Side-chain swaps in a nanobody against a Paracoccaceae antibiotic biosynthesis monooxygenase

The target is an antibiotic biosynthesis monooxygenase from Paracoccaceae, or possibly one domain of it: MYKFIITIELEPGTRDQILARAPAAQAAARAEPGCLAYDFFTCTDDPDRLVFVEAWASKAAHEAHLEQEHTKAWIAFHEPKHRSFLFETINACA

The starting binder was this 124-residue nanobody: QVQLVESGGGLVQAGDSLTLSCAASGRTLSIYSMGWFRQHPGKEREFVASIRVRNGITYYADSVKGRFTISRDDVKNMVYLQMNSLKPEDTAVYYCAAKIVRRGVLTREYNTYWGQGTQVTVSS

Computed backbone of the complex, before any changes:
């Protein structure tokens, strides 16, 4: 399993544009082989902070997701609106 | 510290082509992506194109798809924007941007750095 969280700090004023298109991006990714979770979250008291959680059956399934045309279109739309982001891999404790 | 230096801007006529270049320099660069944004007079900066270093995947704004091409020279840490079939509406200050990754044990932190910009003017 390949699971991670991305905490995103947005350019001001870009939140609603991203949220308007996020459901379609989630639906497309969730239909892909090996997608276990593809969830986008808002921060209740910071309009410029978003959190994205993904889980894939394998790293290879995630790499295949990155090659999809719908994924490329989604990244081209939302990633330029990030001032920064923090990627964190989630691993089970022993 | 990361420094980005753009070059290649200028005055051209509608239908012309132009190539922008950006050099990234600094100690121990771990570049996630490089790209171009532009700012039209009186407007906010908008995305033009980007390229991911690891796999070479490119991304374009709809307004430039099919006309602009982004490419990268890994050895020189250079990114290029080939702009074909230029239109007056492409007139803007073009900024180079780089996302630099800092790696921890379980984390990767990505931050965007900006160049100072180069003017492109397309006359009709």
């Amino acid at each position: 399993m390949y699971k991670f969280i991305i905490t995103i700090e947005l350019e001001p004023g870009t939140r609603d544009q991203i949220l308007a298109r996020a459901p379609a991006a989630q639906a497309a990714a969730r239909a892909e082989p090996g997608c276990l979770a593809y969830d986008f979250f808002t921060c209740t008291d910071d309009p410029d902070r978003l959190v994205f959680v993904e889980a894939w059956a394998s790293k290879a399934a995630h790499e295949a997701h990155l090659e999809q045309e719908h994924t490329k279109a989604w990244i081209a739309f939302h990633e330029p609106k990030h001032r920064s982001f923090l990627f964190e891999t989630i691993n089970a404790c022993a | 510290q990361v420094q980005l230096v753009e070059s290649g801007g200028g005055l051209v006529q509608a239908g012309d082509s132009l190539t922008l270049s950006c050099a990234a320099s600094g100690r121990t660069l771990s570049i996630y992506s490089m790209g171009w944004f532009r700012q039209h007079p009186g407007k906010e900066r908008e995305f033009v194109a980007s390229i991911r270093v690891r796999n070479g995947i490119t991304y374009y704004a709809d307004s430039v798809k099919g006309r602009f091409t982004i490419s990268r020279d890994d050895v020189k840490n250079m990114v290029y924007l080939q702009m074909n079939s230029l239109k007056p509406e492409d007139t803007a200050v073009y900024y180079c941007a780089a996302k630099i990754v800092r790696r921890g044990v379980l984390t990767r932190e990505y931050n965007t750095y900006w160049g100072q910009g180069t003017q492109v003017t397309v006359s009709s």

Residues are numbered sequentially along each chain, without an antibody scheme. All structures and binding changes described here came from computation, not from the lab.

The site consisted of a helical stretch of the target, including Lys72, Ile75, Ala76, Glu79 and Pro80, and a strand from Arg83 to Thr89. The nanobody's CDR3 ran along that strand, with backbone hydrogen bonds from Leu106, Arg108 and Tyr110 to the target's Thr89, Phe87 and Phe85. In CDR2, Tyr59 lay against the helix, while Arg52 and Arg54 formed salt bridges with the target's Glu79 and Glu63. Framework residues Phe37 and Phe47 covered the target's Pro80. Each step altered the current lead, initially this design, and was compared with it.

The first step changed CDR3 leucine 106 to tyrosine, and predicted binding was about the same. The backbone hydrogen bond to the target's Thr89 disappeared, and the tyrosine only grazed Glu88. Elsewhere, the binder's Phe47 reached the target's Ala76, while its Glu109 left Leu86. The swap was not kept.

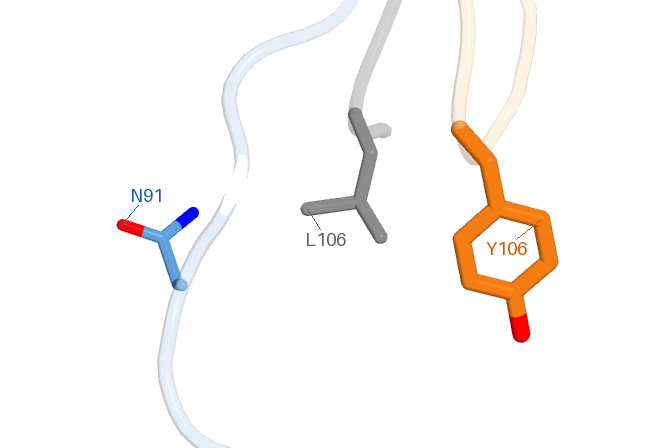
Leucine 106 to tyrosine near the target's Asn91, with the old side chain gray, the new one orange and target residues blue. Throughout, dashed lines are the polar contacts of just the one model drawn; a bond that most other predictions lack is treated as absent in the text.

Swapping CDR1 tyrosine 32 to histidine left predicted affinity essentially unchanged. Tyrosine had hydrogen-bonded to the target's Glu79 and rested against Phe85. Histidine is also a polar aromatic, but the variant could not be placed reliably, so whether it did either job was unclear. Tyrosine stayed.

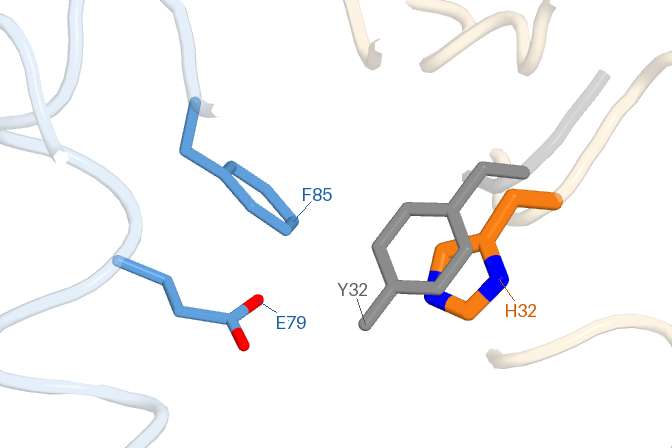
Tyrosine 32 to histidine, with the target's Glu79 and Phe85.

Changing CDR3 tyrosine 110 to leucine weakened predicted binding. Tyrosine had paired its backbone with the target's Phe85 and leaned on that residue. The variant's position was uncertain, but a short, branched side chain may have fitted this surface poorly.

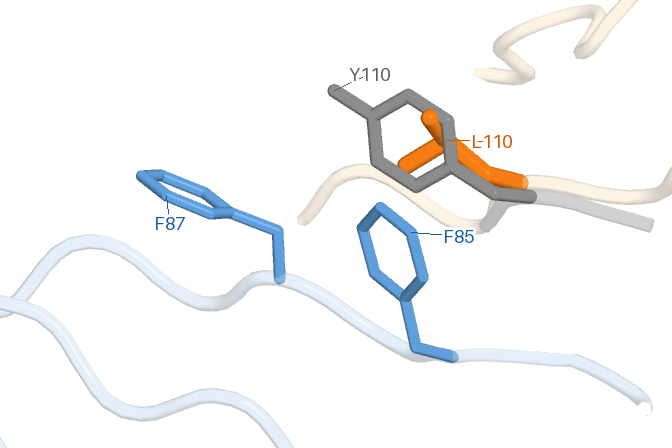
Tyrosine 110 to leucine, with the target's Phe85 and Phe87.

With CDR3 arginine 108 changed to valine, predicted affinity was lower. Arginine had lain against the target's Phe87 as well as bonding to its backbone. No dependable arrangement emerged for valine, which lacks both the reach and the positive charge that can suit an aromatic face.

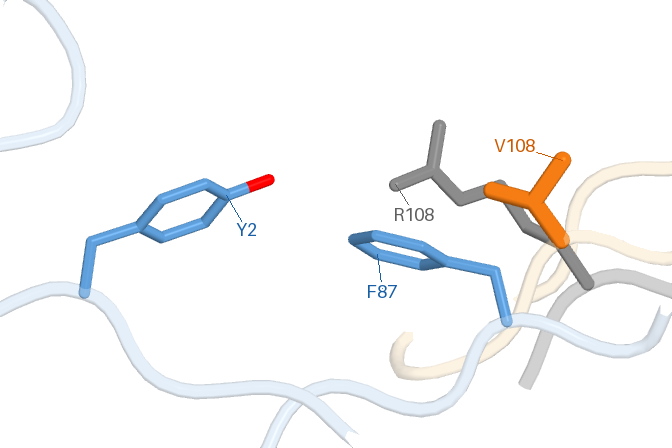
Arginine 108 to valine, with the target's Tyr2 and Phe87.

The next step combined tyrosine 32 to glycine with arginine 52 to valine, and predicted binding was weaker. Both original side chains had engaged the target's Glu79, by a hydrogen bond and a salt bridge respectively, and neither replacement can do so. The modelled complex was uncertain, and the loss could not be assigned to either swap alone.

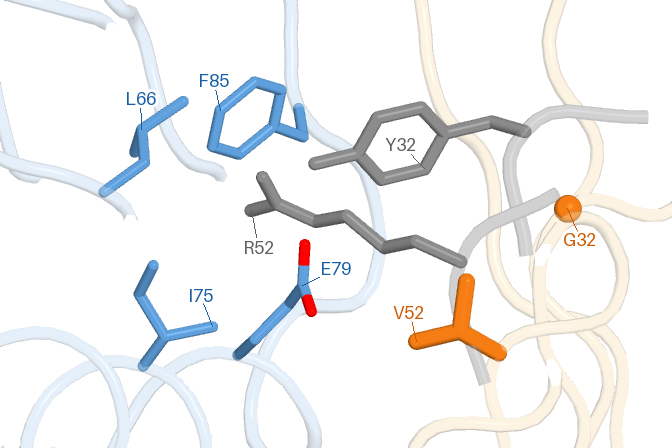
Tyrosine 32 to glycine and arginine 52 to valine, with the target's Leu66, Ile75, Glu79 and Phe85.

Swapping CDR2 tyrosine 59 to isoleucine lowered predicted affinity. The ring had spanned Lys72, Ile75 and Ala76 on the target's helix. Isoleucine plausibly covered less of that patch, though its placement was too doubtful to tell. The starting design remained the current lead.

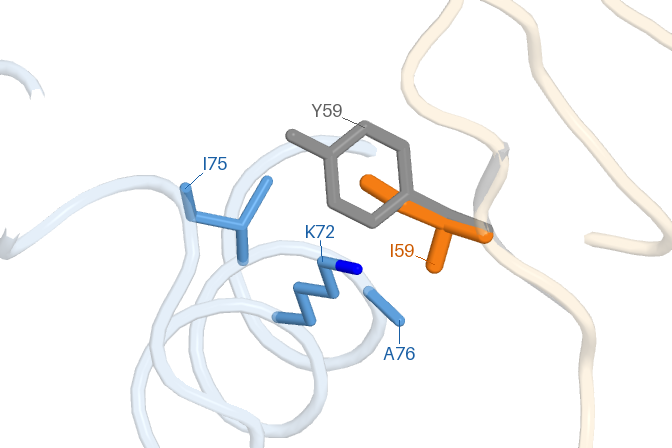
Tyrosine 59 to isoleucine, laid onto the earlier design's pose, with the target's Lys72, Ile75 and Ala76.

Changing tyrosine 110 to methionine made predicted binding much stronger. Methionine kept both the backbone bond and the close contact with the target's Phe85. The gains appeared elsewhere: the binder's Phe47 met the target's Ala76, and its Ile57 met Leu66 and Glu67. A flexible, unbranched side chain may have let the nanobody settle against the helix in a way that neither tyrosine nor leucine allowed. This became the current lead.

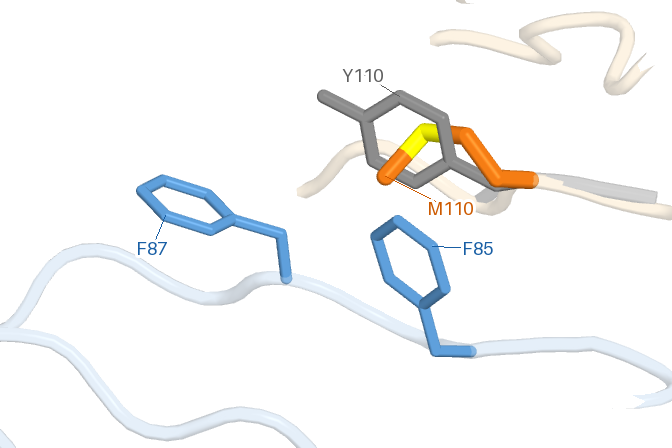
Tyrosine 110 to methionine, with the target's Phe85 and Phe87.

When tyrosine 32 to isoleucine was paired with CDR3 threonine 107 to leucine, predicted affinity fell sharply. Tyrosine had contacted the target's Glu79 and Phe85, and threonine had sat against Glu88. Both swaps removed a hydroxyl near an acidic residue, which may have mattered, but no trustworthy structure was available and their effects could not be separated.

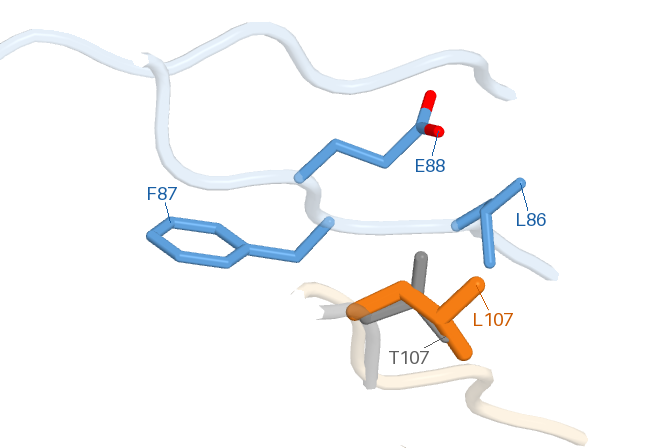
Threonine 107 to leucine, with the target's Leu86, Phe87 and Glu88.

Swapping CDR3 asparagine 111 to aspartate gave weaker predicted binding. Both residues only brushed the target's Arg83 and Ser84, so the new charge gained no salt bridge. The binder's Arg108 lost its packing against the target's Phe87, and its Thr112 lost a backbone bond with Arg83, suggesting that the strand pairing had been disturbed.

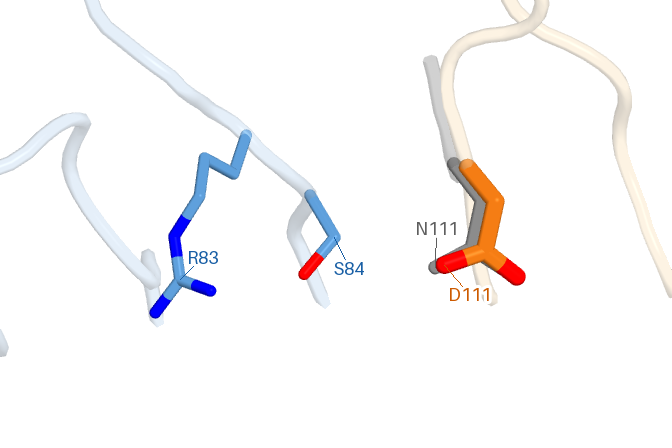
Asparagine 111 to aspartate, with the target's Arg83 and Ser84.

For tyrosine 59 to tryptophan, predicted affinity was lower. The larger ring hydrogen-bonded to the backbone of the target's Ala76 and contacted Ala76 and Pro80, but gave up Lys72 and Ile75. The binder's Phe37, Phe47 and Ile57 lost contacts with the target's Pro80, Ala76 and Leu66 respectively. New contacts formed elsewhere, but the shift along the helix apparently cost more than they returned.

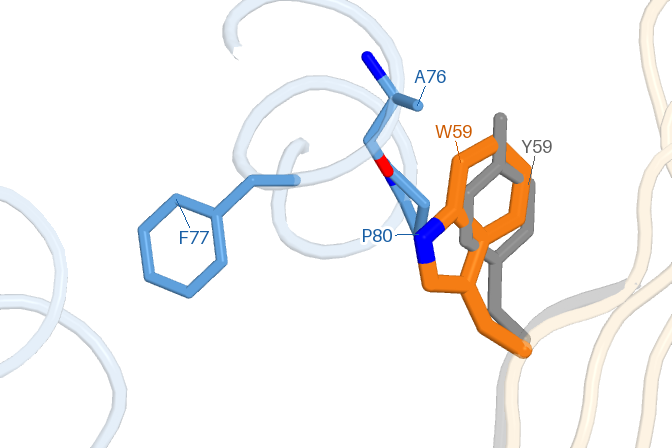
Tyrosine 59 to tryptophan, the old binder laid onto the new pose, with the target's Ala76, Phe77 and Pro80.

Changing tyrosine 59 to arginine weakened predicted binding too. Arginine left the original helical patch and contacted only the target's Pro80. CDR3 picked up contacts, but the binder's Tyr32, Phe37 and Phe47 each lost one. Taken with isoleucine and tryptophan, this suggested that the patch suited a flat ring of tyrosine's size, and Tyr59 stayed.

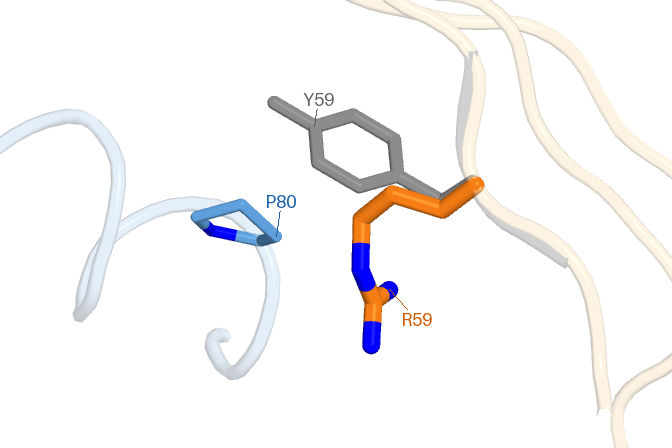
Tyrosine 59 to arginine, the old binder laid onto the new pose, with the target's Pro80.

Swapping CDR3 lysine 99 to arginine raised predicted affinity. In the current lead, lysine had hydrogen-bonded to the backbone of the target's His82 and touched Phe85. Arginine retained both, added a bond to the backbone of Glu79 and lay against His82. Its guanidinium group can donate to several carbonyls at once, which probably suited the end of this helix. The binder's Tyr32 lost its bond to Glu79 and its Thr112 lost backbone pairing with Arg83, but the swap was carried forward.

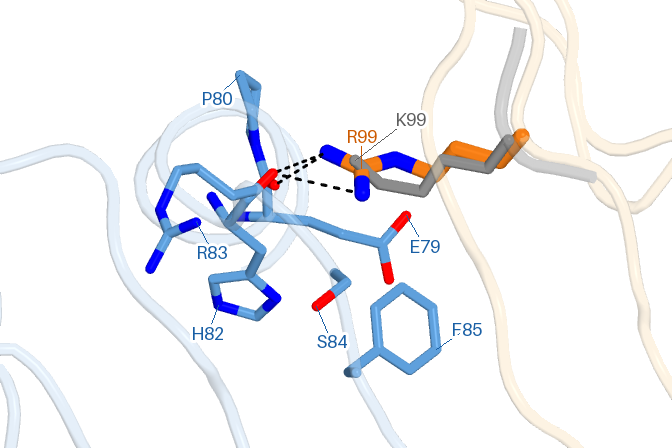
Lysine 99 to arginine, with the target's Glu79, Pro80, His82, Arg83, Ser84 and Phe85.

With arginine 108 changed to glutamate, predicted binding was far weaker. The backbone bond and packing with the target's Phe87 survived, but across the interface the binder's Arg54 lost its salt bridge to Glu63, and its Ile57 left Glu67 and Lys72. The local contacts did not explain the loss. Since valine also fared worse, the positive charge may have mattered on this glutamate-rich face.

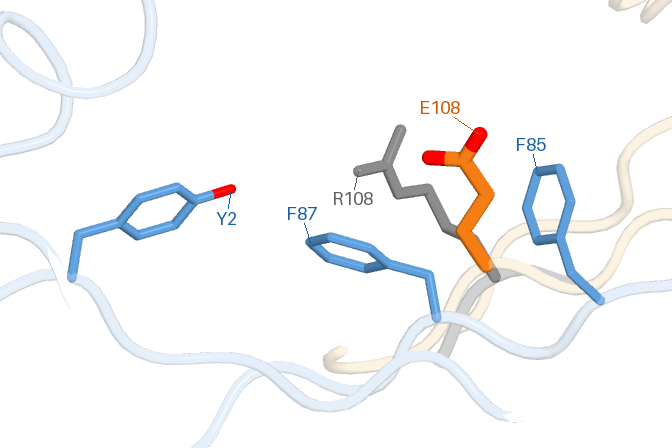
Arginine 108 to glutamate, with the target's Tyr2, Phe85 and Phe87.

Changing arginine 99 to phenylalanine lowered predicted affinity steeply. The variant could not be positioned with confidence. A phenyl ring might still touch the target's Phe85, but it cannot replace arginine's hydrogen bonds to the Glu79 and His82 backbone.

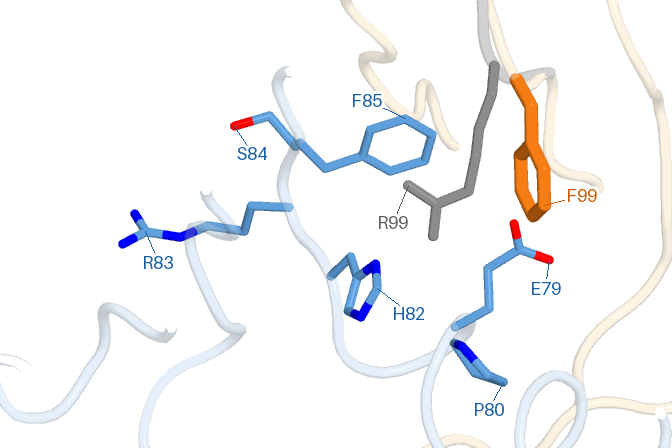
Arginine 99 to phenylalanine, with the target's Glu79, Pro80, His82, Arg83, Ser84 and Phe85.

Swapping arginine 99 to glycine also left predicted binding much weaker, again without a reliable structure. Glycine has no side chain to reach the target's Glu79, His82 or Phe85. The residues tried here together pointed to a need for a long, positively charged hydrogen-bond donor, and Arg99 stayed.

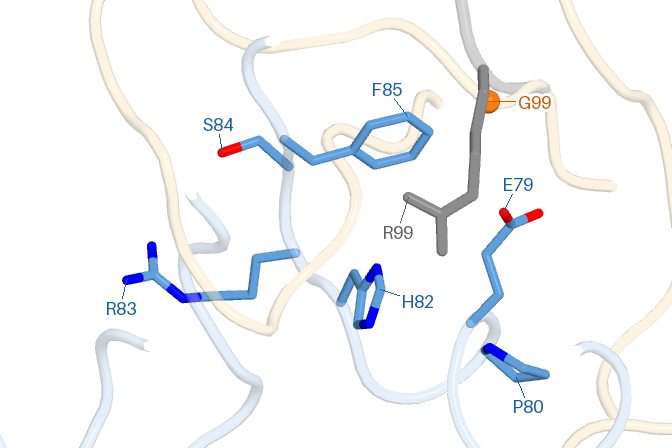
Arginine 99 to glycine, laid onto the earlier design's pose, with the target's Glu79, Pro80, His82, Arg83, Ser84 and Phe85.

After CDR3 threonine 112 was changed to leucine, predicted affinity was higher. Threonine had hydrogen-bonded to the backbone of the target's Arg83, whereas leucine made only glancing contact with His82 and Arg83. The contacts offered no explanation for the gain, though they showed that this bond was dispensable. The variant became the current lead.

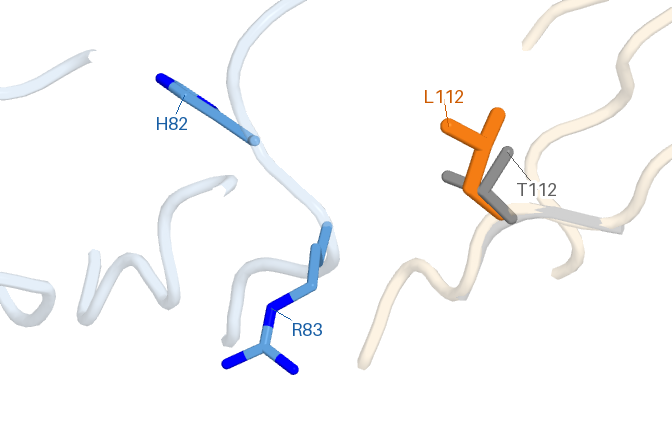
Threonine 112 to leucine, with the target's His82 and Arg83.

CDR2 arginine 54 to serine, together with leucine 106 to glycine, strengthened predicted binding. Serine gave up the salt bridge to the target's Glu63 and found no lasting partner. Leucine had by now only skimmed the target's Phe87, Glu88, Thr89 and Asn91, and glycine skimmed the first three. Smaller residues at the edges may have eased the fit, but neither swap could be credited alone. Both were carried forward.

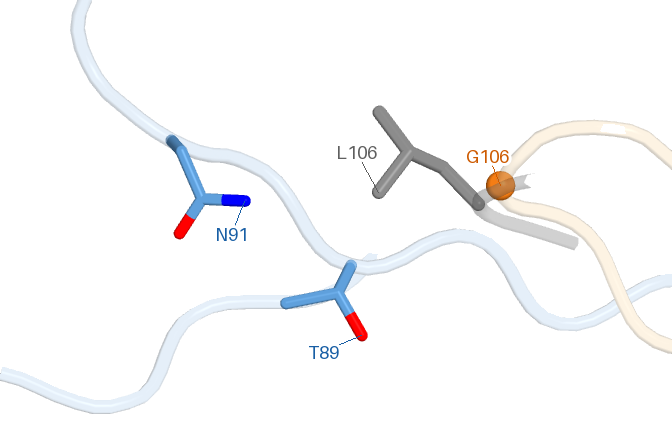
Leucine 106 to glycine, with the target's Thr89 and Asn91.

Swapping CDR2 isoleucine 57 to asparagine made no appreciable difference to predicted affinity. Isoleucine had nestled against the target's Leu66, Glu67 and Lys72. Asparagine instead hydrogen-bonded to Glu67 and the Leu66 backbone, apparently an even trade on a mixed polar and nonpolar surface. Isoleucine was retained.

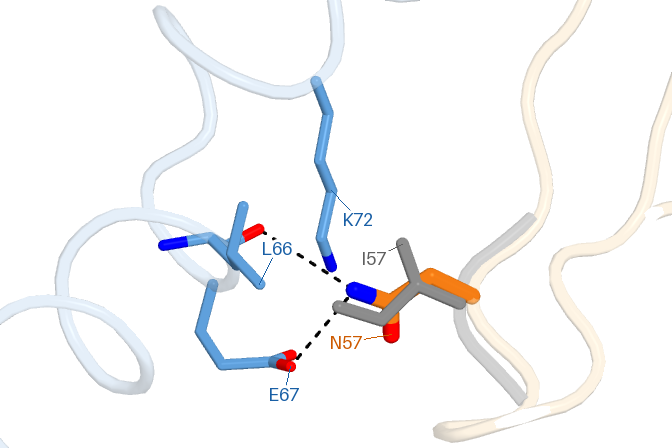
Isoleucine 57 to asparagine, with the target's Leu66, Glu67 and Lys72.

Changing methionine 110 to tyrosine and leucine 112 to threonine restored two starting residues, and predicted binding became far weaker. Position 110 still paired with the target's Phe85, and position 112 still grazed His82 and Arg83. Only the binder's Glu109 contact with the target's Leu86 was lost, which explained little. The result agreed with the earlier single swaps at these positions, but did not show each one's share.

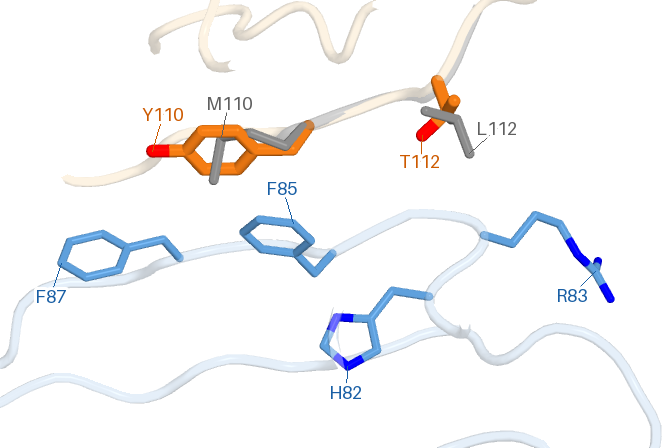
Methionine 110 to tyrosine and leucine 112 to threonine, with the target's His82, Arg83, Phe85 and Phe87.

The best design overall carried Ser54, Arg99, Gly106, Met110 and Leu112. Its modelled interface was confident and its predicted binding far stronger than at the start. Its sequence was: QVQLVESGGGLVQAGDSLTLSCAASGRTLSIYSMGWFRQHPGKEREFVASIRVSNGITYYADSVKGRFTISRDDVKNMVYLQMNSLKPEDTAVYYCAARIVRRGVGTREMNLYWGQGTQVTVSS

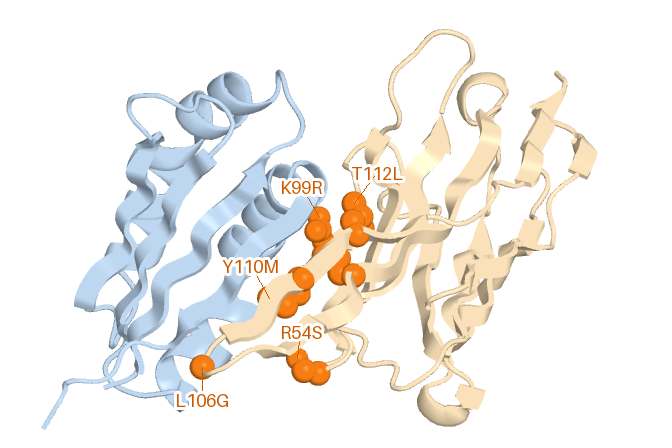
The whole final complex, with the target pale blue, the binder pale orange and side chains that differ from the start as orange spheres.

The predictions favored a binder that pairs CDR3 with the target's strand at Phe85 and Phe87 while covering the neighboring helix. On the binder, they favored flexible methionine at 110, arginine at 108 against Phe87, arginine at 99 to bond with the Glu79 and His82 backbone, and tyrosine at 59 across Lys72, Ile75 and Ala76. The binder's Phe37 and Phe47 on Pro80, Arg52 on Glu79, Tyr32 on Phe85 and Thr107 on Leu86 and Glu88 completed the core, though their individual contributions were not established.

At the margins, the predictions accepted isoleucine or asparagine at 57, preferred leucine to threonine at 112, and favored serine 54 with glycine 106 as a pair. They argued against acidic residues at 108 or 111, valine at 108, tyrosine or leucine at 110, isoleucine, tryptophan or arginine at 59, and removing the hydrogen-bond donor at 99.